# Side-chain swaps in an antibody Fv designed against a nuclear transport factor 2 family protein

Target, a Burkholderiaceae nuclear transport factor 2 family protein (possibly one domain of it): MEDHLLILHLLQDYLDALHKGDATSLSEVFDADAAVIGMVRGEAVHKPVATYLDGVANRKSPQALGEPYRMQILSVQVVGHIASANVHVPLLGNNYYNFLSLRKRDGRWWIVNKLYAHVDT

Starting Fv: VH: QVQLVQSGAEVKKPGSSVKVSCEASGVTFSKSAFSWVRQAPGQGLEWMGGINLVYDTANYAQKFQGRVTITADGLTSTVYMELSRLRSEDTAVYFCARADTESFSSGGALDIWGQGTMVTVSA VL: DIQMTQSPSSLSASVGDRVTITCRASQSFKFALNWYQQKPGKAPSLLIFSNKDLASGVPSRFSGSGSGTDFTLTISSLQPEDFATYYCQQYFLGKYTFGQGTKVEIK

The two are predicted to dock like this:
């Protein structure tokens, strides 16, 4: 129960940082060796989290563009020191879903992998 | 033959503005990020700001926010830095420098530097 | 903004000496640190990127190490052309910070 609440708080920080384009806060929830893997309109994406965060820092954010916040936590599953989370992330003209893998280290949870796709509506 | 060529030296009065140009050649301009770094006489390097041309966004050091504007012209492969409300403390050599956003993905290394432009601010 | 503090501010050394320069960040960060060399009257040039990787054409006597907040540039055997000012530089999410510089002078 405590781990589930910790992960929910982490996911809210993650979603808030995405909306704000707050790459500093976003960097605090990712493991340094995390990967970002996805499929966007037929194009494969595979990048280290550092590269992903740099993109967030250098792009115009949803908040700066006046987009409404429409992100949602869909599910969280915790098994010991590992977890998975599904989130819905509509932003910047895309209908993204994220499958996040998380691991607990030294009392703290970290995103170790982000798998995502744009889903046509 | 990769190079950054800057505009010539400038002498300015306090309260005025200066605009320095930096023309890039031998690089993929649209996949570059450019920074402006100044150096006052006898002093160290000070980052002023930069522009990322992949995203067409600029970032500025807090010290220069509101006084500096960095722009680019893709047709001429030229980056500009404009510093307003000049003071004597703005007397410095102003460098432009380039980061290849693909080769130095998250590291921001400035691998190519212009020759520098001396800007002197005196009454 | 992250502050970078170099140590020492200057040093005097002889050809053949081992020289060590340190750079400390005010905050831990997950991204790489770069080093530059500047000779009098010249633009800086990239020496080391990503903490330890040598830029093209840089001799192997130069090495970089460190992580977190503490970083080191080492010149294993100082050469006459190495008398210059050295700057560390961090890059974090679109912003840059330089250390104040370390001047390496001939003894």
């Amino acid at each position: 129960m405590e781990d589930h609440l910790l992960i929910l708080h982490l996911l809210q920080d993650y979603l808030d940082a995405l909306h704000k384009g707050d790459a500093t806060s976003l960097s605090e929830v990712f493991d340094a060796d995390a990967a970002v893997i996805g499929m966007v309109r037929g194009e494969a994406v595979h990048k280290p989290v550092a590269t992903y965060l740099d993109g967030v820092a250098n792009r115009k954010s949803p908040q700066a563009l006046g987009e409404p916040y429409r992100m949602q936590i869909l599910s969280v599953q915790v098994v010991g020191h590992i977890a998975s989370a599904n989130v819905h992330v509509p932003l910047l003209g895309n209908n993204y879903y994220n499958f996040l893998s998380l691991r607990k280290r030294d009392g703290r949870w970290w995103i170790v992998n982000k798998l995502y796709a744009h889903v046509d509506t | 033959q990769v190079q950054l060529v800057q505009s010539g030296a400038e002498v300015k009065k306090p309260g005025s503005s200066v605009k320095v140009s930096c023309e890039a050649s031998g690089v993929t301009f649209s996949k570059s990020a450019f920074s402006w770094v100044r150096q006052a006489p006898g002093q160290g390097l000070e980052w002023m700001g930069g522009i990322n041309l992949v995203y067409d966004t600029a970032n500025y050091a807090q010290k220069f926010q509101g006084r500096v504007t960095i722009t680019a012209d893709g047709l001429t492969s030229t980056v500009y830095m404009e510093l307003s409300r000049l003071r004597s403390e703005d007397t410095a050599v102003y460098f432009c420098a380039r980061a290849d956003t693909e080769s130095f993905s998250s590291g921001g290394a400035l691998d190519i530097w212009g020759q520098g432009t001396m800007v002197t601010v005196s009454a | 903004d992250i502050q970078m503090t170099q140590s020492p501010s200057s040093l005097s050394a002889s050809v053949g000496d081992r020289v060590t320069i340190t750079c400390r960040a005010s905050q831990s960060f997950k991204f790489a640190l770069n080093w530059y060399q500047q000779k009098p009257g010249k633009a800086p040039s990239l020496l080391i990127f990503s903490n330890k990787d040598l830029a093209s054409g840089v001799p192997s006597r130069f090495s970089g190490s460190g992580s977190g907040t503490d970083f080191t540039l080492t010149i294993s055997s100082l050469q006459p052309e190495d008398f210059a000012t050295y700057y560390c530089q961090q890059y974090f999410l679109g912003k840059y910070t330089f250390g104040q510089g370390t001047k390496v002078e001939i003894k």

The site took in a helical stretch around Ala23 to Glu28, the loop after it, strand residues including His46 to Pro48 and Trp110, and a helix running from Val49 to Asn58. Binder residues carry H: or L: for the heavy or light chain and are numbered sequentially, without an antibody numbering scheme. Residues with no prefix belong to the target.

At the start, CDR-H2 rested against Gly55, Asn58 and Arg59, while L:Lys30 hydrogen-bonded to the backbone of Ser27 and Phe30. In CDR-L3, L:Tyr91 bonded to Asp54, and L:Leu93 lay against Ala23, Thr24, Leu53 and Ala57. All the structures here, and every gain, loss or tie, came from computation rather than measurement.

## H:Gly108 to His

Swapping H:Gly108 to His was likely an improvement on the starting design. The glycine, in CDR-H3, had made no stable contact, whereas histidine leaned on Ala50 and hydrogen-bonded to Asp54, a natural partner for an imidazole NH. H:Phe104 also settled onto Lys47 and Pro48, and L:Phe31 onto Ser27, so replacing a flexible glycine may have helped by organizing the loop. This mutant became the best design so far.

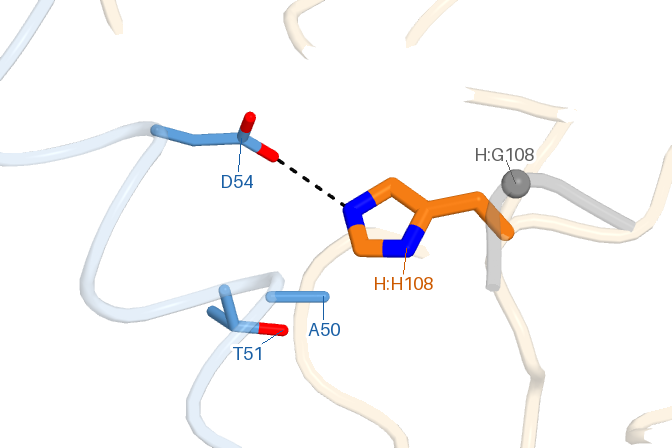
H:Gly108 to His near Ala50, Thr51 and Asp54, with the old binder laid onto the new pose, the old residue in gray, the new side chain in orange and target residues in blue. Only one of the repeated predictions is pictured each time, with dashes for its possible hydrogen bonds; the text counts only contacts that most of the models share.

## L:Lys30 to Arg

Relative to the best design so far, L:Lys30 to Arg seemed to favor complex formation. Arginine in this CDR-L1 position kept the backbone bonds to Ser27 and Phe30 and the contact with Trp110, gave up Ala32, and added a salt bridge to Glu28. Its broad guanidinium group can serve several acceptors at once, which probably suited this cluster of oxygens. H:Phe104 also picked up Ala35, and the swap was kept.

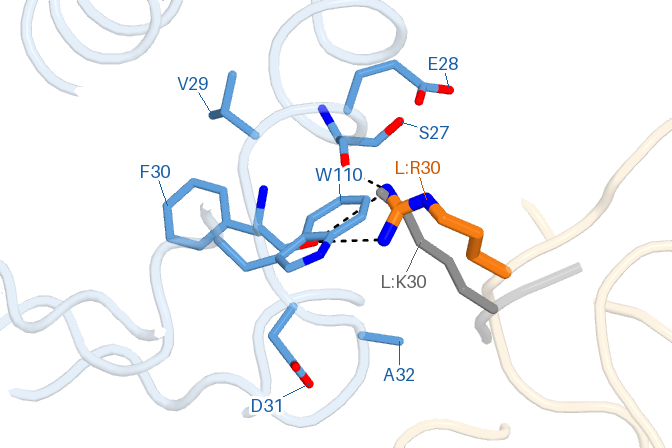
L:Lys30 to Arg beside target residues Ser27 through Ala32 and Trp110.

## L:Arg30 to Asn

With L:Arg30 changed to Asn, the binder was predicted to bind less strongly. Asparagine still bonded to the Phe30 backbone and touched Asp31, Ala32 and Trp110, but the Ser27 bond and Glu28 salt bridge were gone. A short, neutral amide apparently could not replace arginine's reach and charge, even with L:Phe92 newly touching Thr24. Arginine stayed.

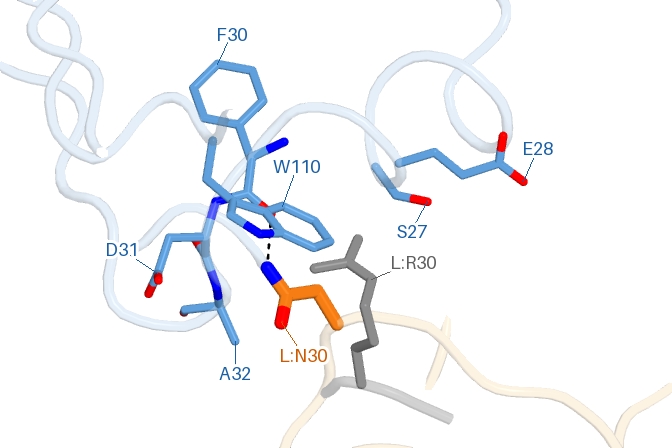
L:Arg30 to Asn with Ser27, Glu28, Phe30, Asp31, Ala32 and Trp110.

## L:Gly94 to His

For the L:Gly94 to His mutant, engagement with the target likely remained steady. The glycine in CDR-L3 had only grazed Asp54, and histidine did little more than brush Asp54 and Asn58. H:Tyr55 and H:His108 gained hydrogen bonds to Thr51 without a net benefit. The position seemed to have room but little to grip, and the swap was not kept.

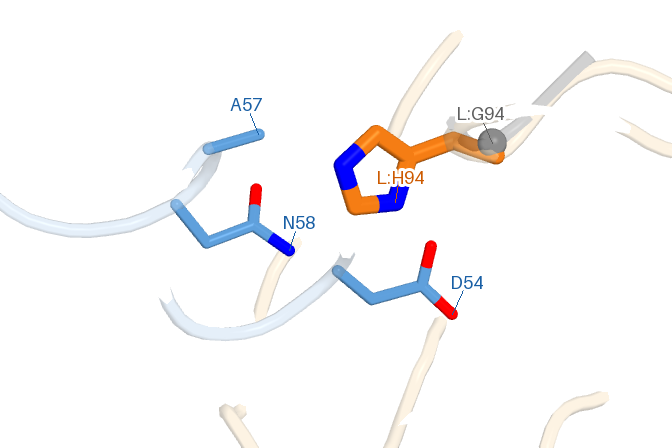
L:Gly94 to His near Asp54, Ala57 and Asn58.

## L:Phe92 to Arg

Changing L:Phe92 to Arg was likely a major setback. The CDR-L3 ring had rested on Ser27, and with arginine the complex could not be modelled reliably, so there were no new contacts to interpret. A flexible, charged chain may have been a poor substitute for a flat nonpolar face, despite the nearby Glu28. Phenylalanine was retained.

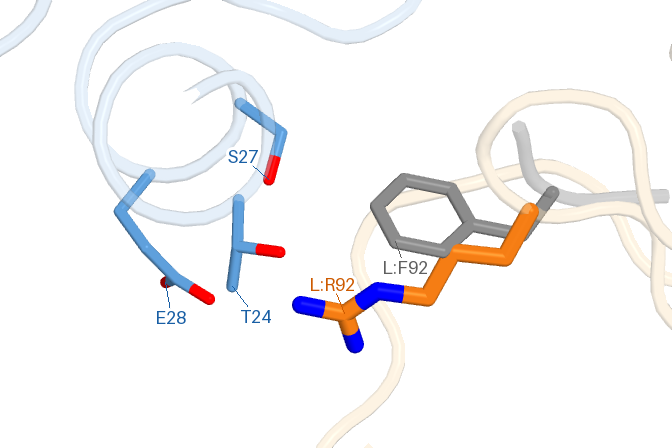
L:Phe92 to Arg with Thr24, Ser27 and Glu28.

## L:Leu93 to His

Compared with the best design so far, L:Leu93 to His seemed to disfavor the complex strongly. Leucine had been sitting on Ala23 and Leu53, a small hydrophobic patch, and the mutant gave no trustworthy binding arrangement. A polar ring probably fitted that greasy surface badly. The swap was dropped.

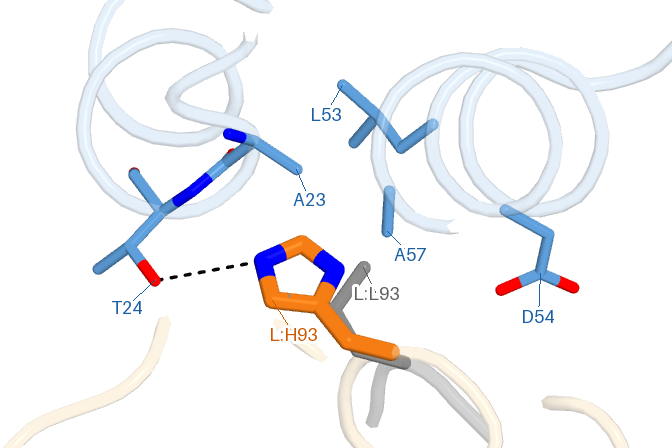
L:Leu93 to His with Ala23, Thr24, Leu53, Asp54 and Ala57.

## H:His108 to Ser

Carrying H:His108 to Ser, the binder was expected to bind about as strongly as before. Histidine had touched Ala50 and Thr51 and bonded to Asp54, while serine held no lasting contact, and L:Tyr91 stopped packing against Asp54. Those losses did not explain a tie. They suggested that the earlier gain here owed more to replacing glycine than to histidine's own contacts. Histidine remained in place.

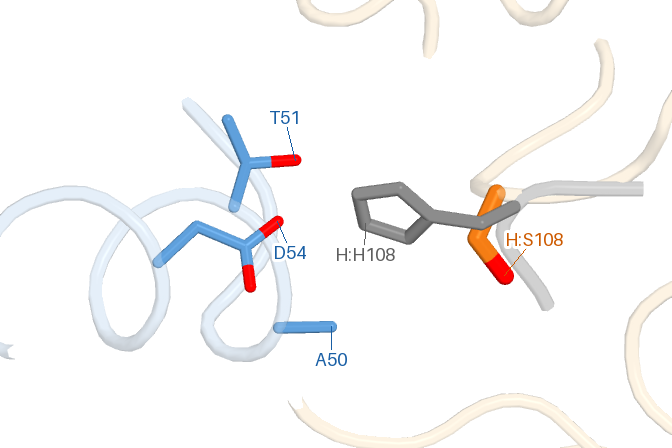
H:His108 to Ser near Ala50, Thr51 and Asp54.

## L:Leu93 to Ile

The L:Leu93 to Ile mutant likely engaged the target about as well as the best design so far. Isoleucine held on to Ala23 but not Leu53, and the backbone bond from H:Thr101 to Thr51 disappeared. Next to the histidine result, this suggested that aliphatic character mattered more than exact branching. Leucine stayed.

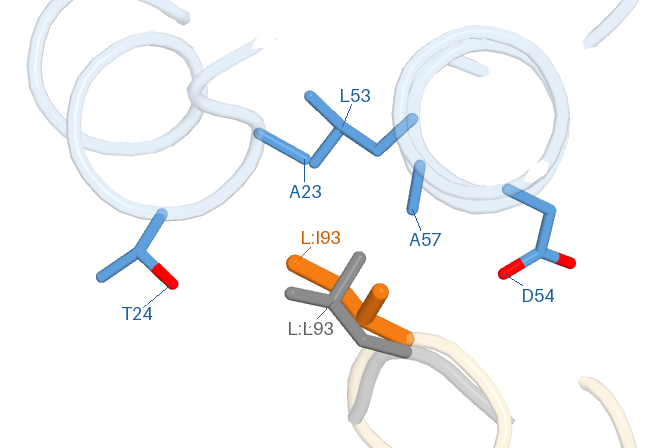
L:Leu93 to Ile with Ala23, Thr24, Leu53, Asp54 and Ala57.

## H:Thr101 to Gln and L:Phe31 to Ile

Together, H:Thr101 to Gln and L:Phe31 to Ile were likely a large step backward. H:Thr101 in CDR-H3 had bonded to Thr51 through its backbone, and L:Phe31 in CDR-L1 had covered Ser27, Ala32 and Leu53. Neither replacement made a stable contact, and the binder shifted, with H:Tyr55 sliding from Asp54 and Gly55 to Arg59. Losing the broad aromatic ring was a plausible cause, but the two swaps could not be separated. Both were discarded.

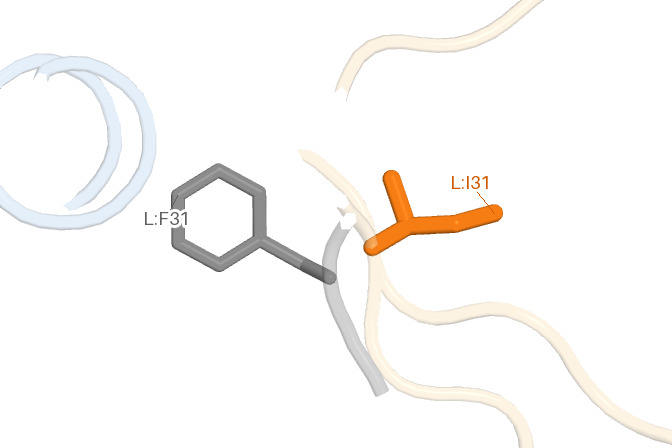
L:Phe31 to Ile, with the old binder laid onto the new pose and no target residue close enough to be drawn.

## H:Thr101 to Asn

Against the best design so far, H:Thr101 to Asn seemed to leave complex formation unaffected. The backbone bond to Thr51 gave way to a glancing contact. Apparently neither that bond nor the threonine side chain was essential, although this did not establish that the longer glutamine had been harmless. The swap was not adopted.

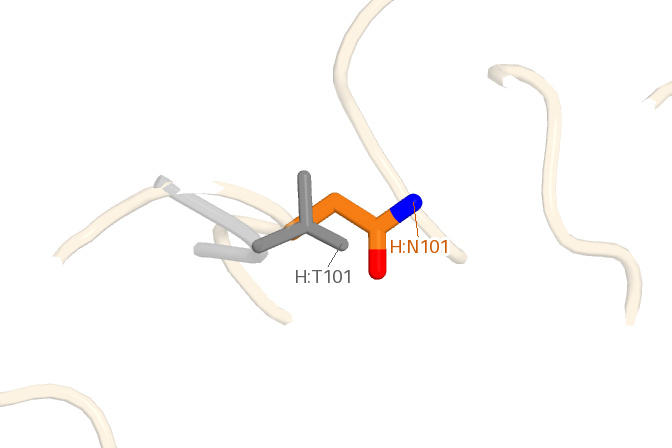
H:Thr101 to Asn, with no target residue near enough to be drawn.

## L:Phe92 to Tyr

Bearing L:Phe92 to Tyr, the binder was predicted to hold the target less tightly. Packing on Ser27 was replaced by a hydrogen bond to it, and neighboring L:Tyr91 lost its packing on Asp54. A new hydrogen bond need not pay for the water it displaces or the packing it disturbs. Along with the arginine mutant, this pointed to a preference for a nonpolar ring, and phenylalanine stayed.

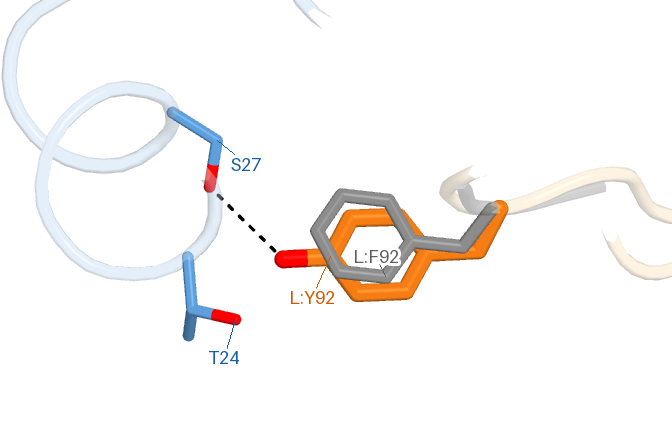
L:Phe92 to Tyr beside Thr24 and Ser27.

## H:Thr57 to Val and L:Leu93 to Trp

With H:Thr57 to Val and L:Leu93 to Trp combined, engagement likely faded sharply. H:Thr57 in CDR-H2 had touched and hydrogen-bonded to Asn58, L:Leu93 had covered Ala23 and Leu53, and the mutant yielded no dependable model of the complex. Valine lacks threonine's hydroxyl, and tryptophan may have been too bulky for the patch. Either or both could have been responsible, and neither was kept.

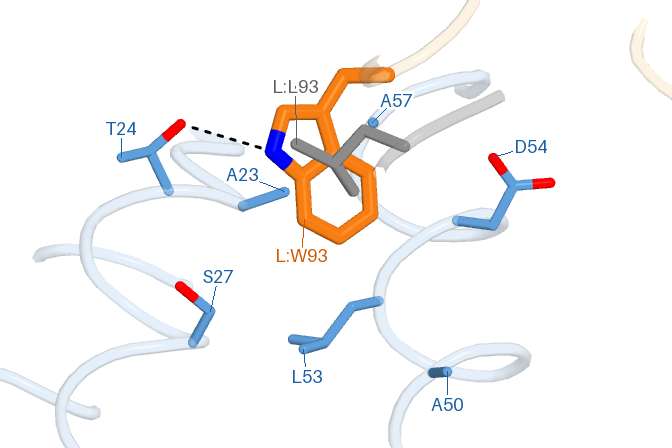
L:Leu93 to Trp with Ala23, Thr24, Ser27, Ala50, Leu53, Asp54 and Ala57.

## H:Glu102 to Phe

Replacing H:Glu102 with Phe was likely a gain. The glutamate in CDR-H3 had found no consistent partner, even with Lys47 in the area, whereas phenylalanine lay against Lys47 and Thr51. Lysine's long hydrocarbon stem and threonine's methyl group can both support a ring, and that extra burial probably outweighed the loss of L:Tyr91 packing on Asp54. This mutant became the best design so far.

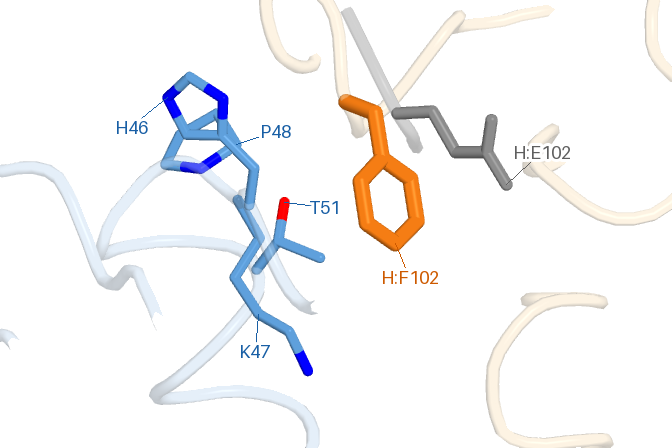
H:Glu102 to Phe with His46, Lys47, Pro48 and Thr51.

## H:Tyr55 to Phe

Relative to that design, H:Tyr55 to Phe seemed to make little difference to complex formation. Removing the hydroxyl from this CDR-H2 residue cost the hydrogen bonds to Lys47 and the Thr51 backbone, but the ring stayed on Asp54 and Gly55 and also reached Asn58. Glycine leaves a flat spot on a helix, and covering it may have been the more useful job. Tyrosine was retained.

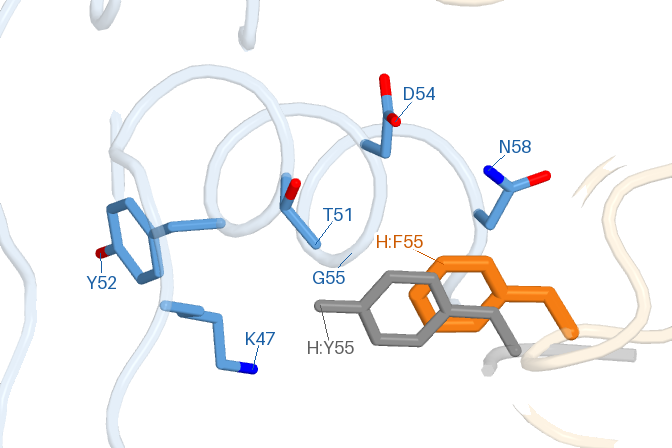
H:Tyr55 to Phe with Lys47, Thr51, Tyr52, Asp54, Gly55 and Asn58.

## H:Thr101 to Leu and H:Ser106 to Thr

Carrying both H:Thr101 to Leu and H:Ser106 to Thr, the binder was predicted to bind more strongly. H:Leu101 kept the backbone bond to Thr51, and position 106 had no persistent contact before or after. Elsewhere, L:Leu93 regained Thr24 while H:Phe102 left Thr51. These contacts did not really explain the gain, which may have come from the shape of CDR-H3. Neither swap could be credited alone, and both were carried forward.

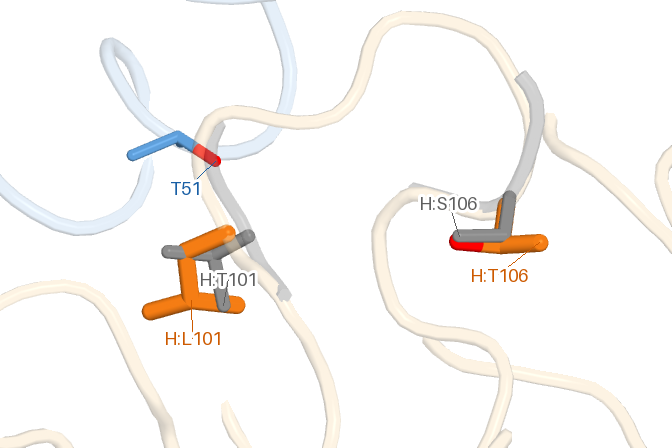
H:Thr101 to Leu and H:Ser106 to Thr, with target Thr51.

## L:Leu93 to His on the updated background

In this background, the L:Leu93 to His mutant's engagement likely fell off steeply. Histidine touched Ala23 and Thr24 and even hydrogen-bonded to Thr24, but it lost leucine's contact with Leu53. Packing also disappeared between H:His108 and Thr51, L:Phe31 and Ala50, and L:Phe92 and Ser27. Since isoleucine had lost Leu53 at no evident cost, the likelier trouble was a polar ring unsettling the surrounding interface. Leucine stayed.

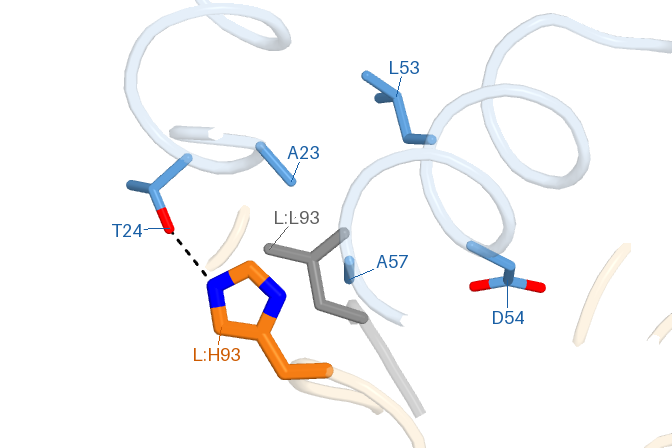
L:Leu93 to His among Ala23, Thr24, Leu53, Asp54 and Ala57.

## H:Ser103 to Arg

Swapping H:Ser103 to Arg was likely a severe setback. The CDR-H3 serine had only skimmed Pro48, and arginine found no stable partner. H:Phe102 lost His46, and H:Tyr55 traded packing on Thr51 for Asn58. These modest changes did not account for so large a drop, though a bulky cation might have distorted the loop or been repelled by Lys47. The swap was dropped.

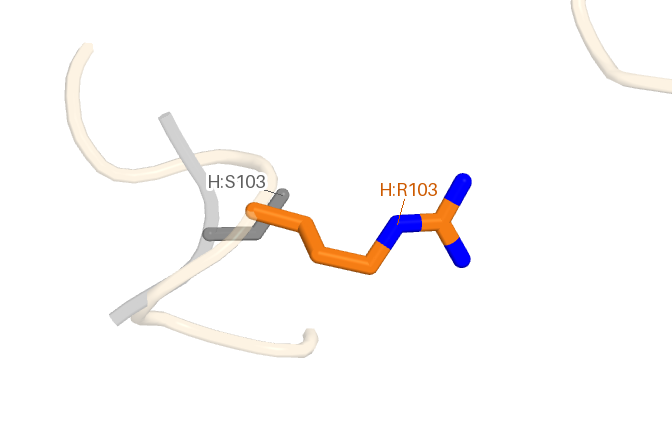
H:Ser103 to Arg, with the old binder laid onto the new pose and no target residue within drawing range.

## The resulting design

The best design overall combined H:Thr101 to Leu, H:Glu102 to Phe, H:Ser106 to Thr, H:Gly108 to His and L:Lys30 to Arg. It was predicted to bind far better than the start, and its interface was modelled with confidence.

Final Fv: VH: QVQLVQSGAEVKKPGSSVKVSCEASGVTFSKSAFSWVRQAPGQGLEWMGGINLVYDTANYAQKFQGRVTITADGLTSTVYMELSRLRSEDTAVYFCARADLFSFSTGHALDIWGQGTMVTVSA VL: DIQMTQSPSSLSASVGDRVTITCRASQSFRFALNWYQQKPGKAPSLLIFSNKDLASGVPSRFSGSGSGTDFTLTISSLQPEDFATYYCQQYFLGKYTFGQGTKVEIK

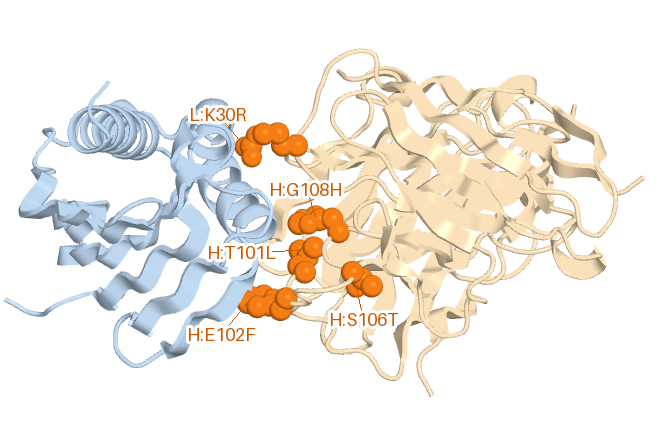
The whole final complex, with the target in pale blue, the binder in pale orange and side chains that differ from the start as orange spheres.

## What this target wants from a binder

On the light chain, the predictions favored arginine at L:30, where it reached Glu28, the Ser27 and Phe30 backbone, and Trp110. They also favored a nonpolar ring at L:92 against Ser27, and a medium-sized aliphatic residue, Leu or Ile, at L:93 over the Ala23 patch. L:Phe31 spanned Ser27, Ala32, Ala50 and Leu53 and looked worth preserving, though it was only changed as part of a pair.

On the heavy chain, the models favored phenylalanine at H:102, which joined H:Phe104 in covering the strand around His46 to Pro48. Either Tyr or Phe served at H:55 over Gly55, and His or Ser at H:108, where histidine had beaten glycine. H:Leu101 and H:Thr106 were supported only as a pair. H:Asn52 and L:Tyr91 bonded to Asp54, and H:Thr57 to Asn58, but their individual importance was not tested.

The predictions argued against Asn at L:30, Arg or Tyr at L:92, His at L:93 and Arg at H:103. In these models, an added hydrogen bond did not make up for disturbed nonpolar packing, and the positive charge that helped was one with acceptors waiting for it.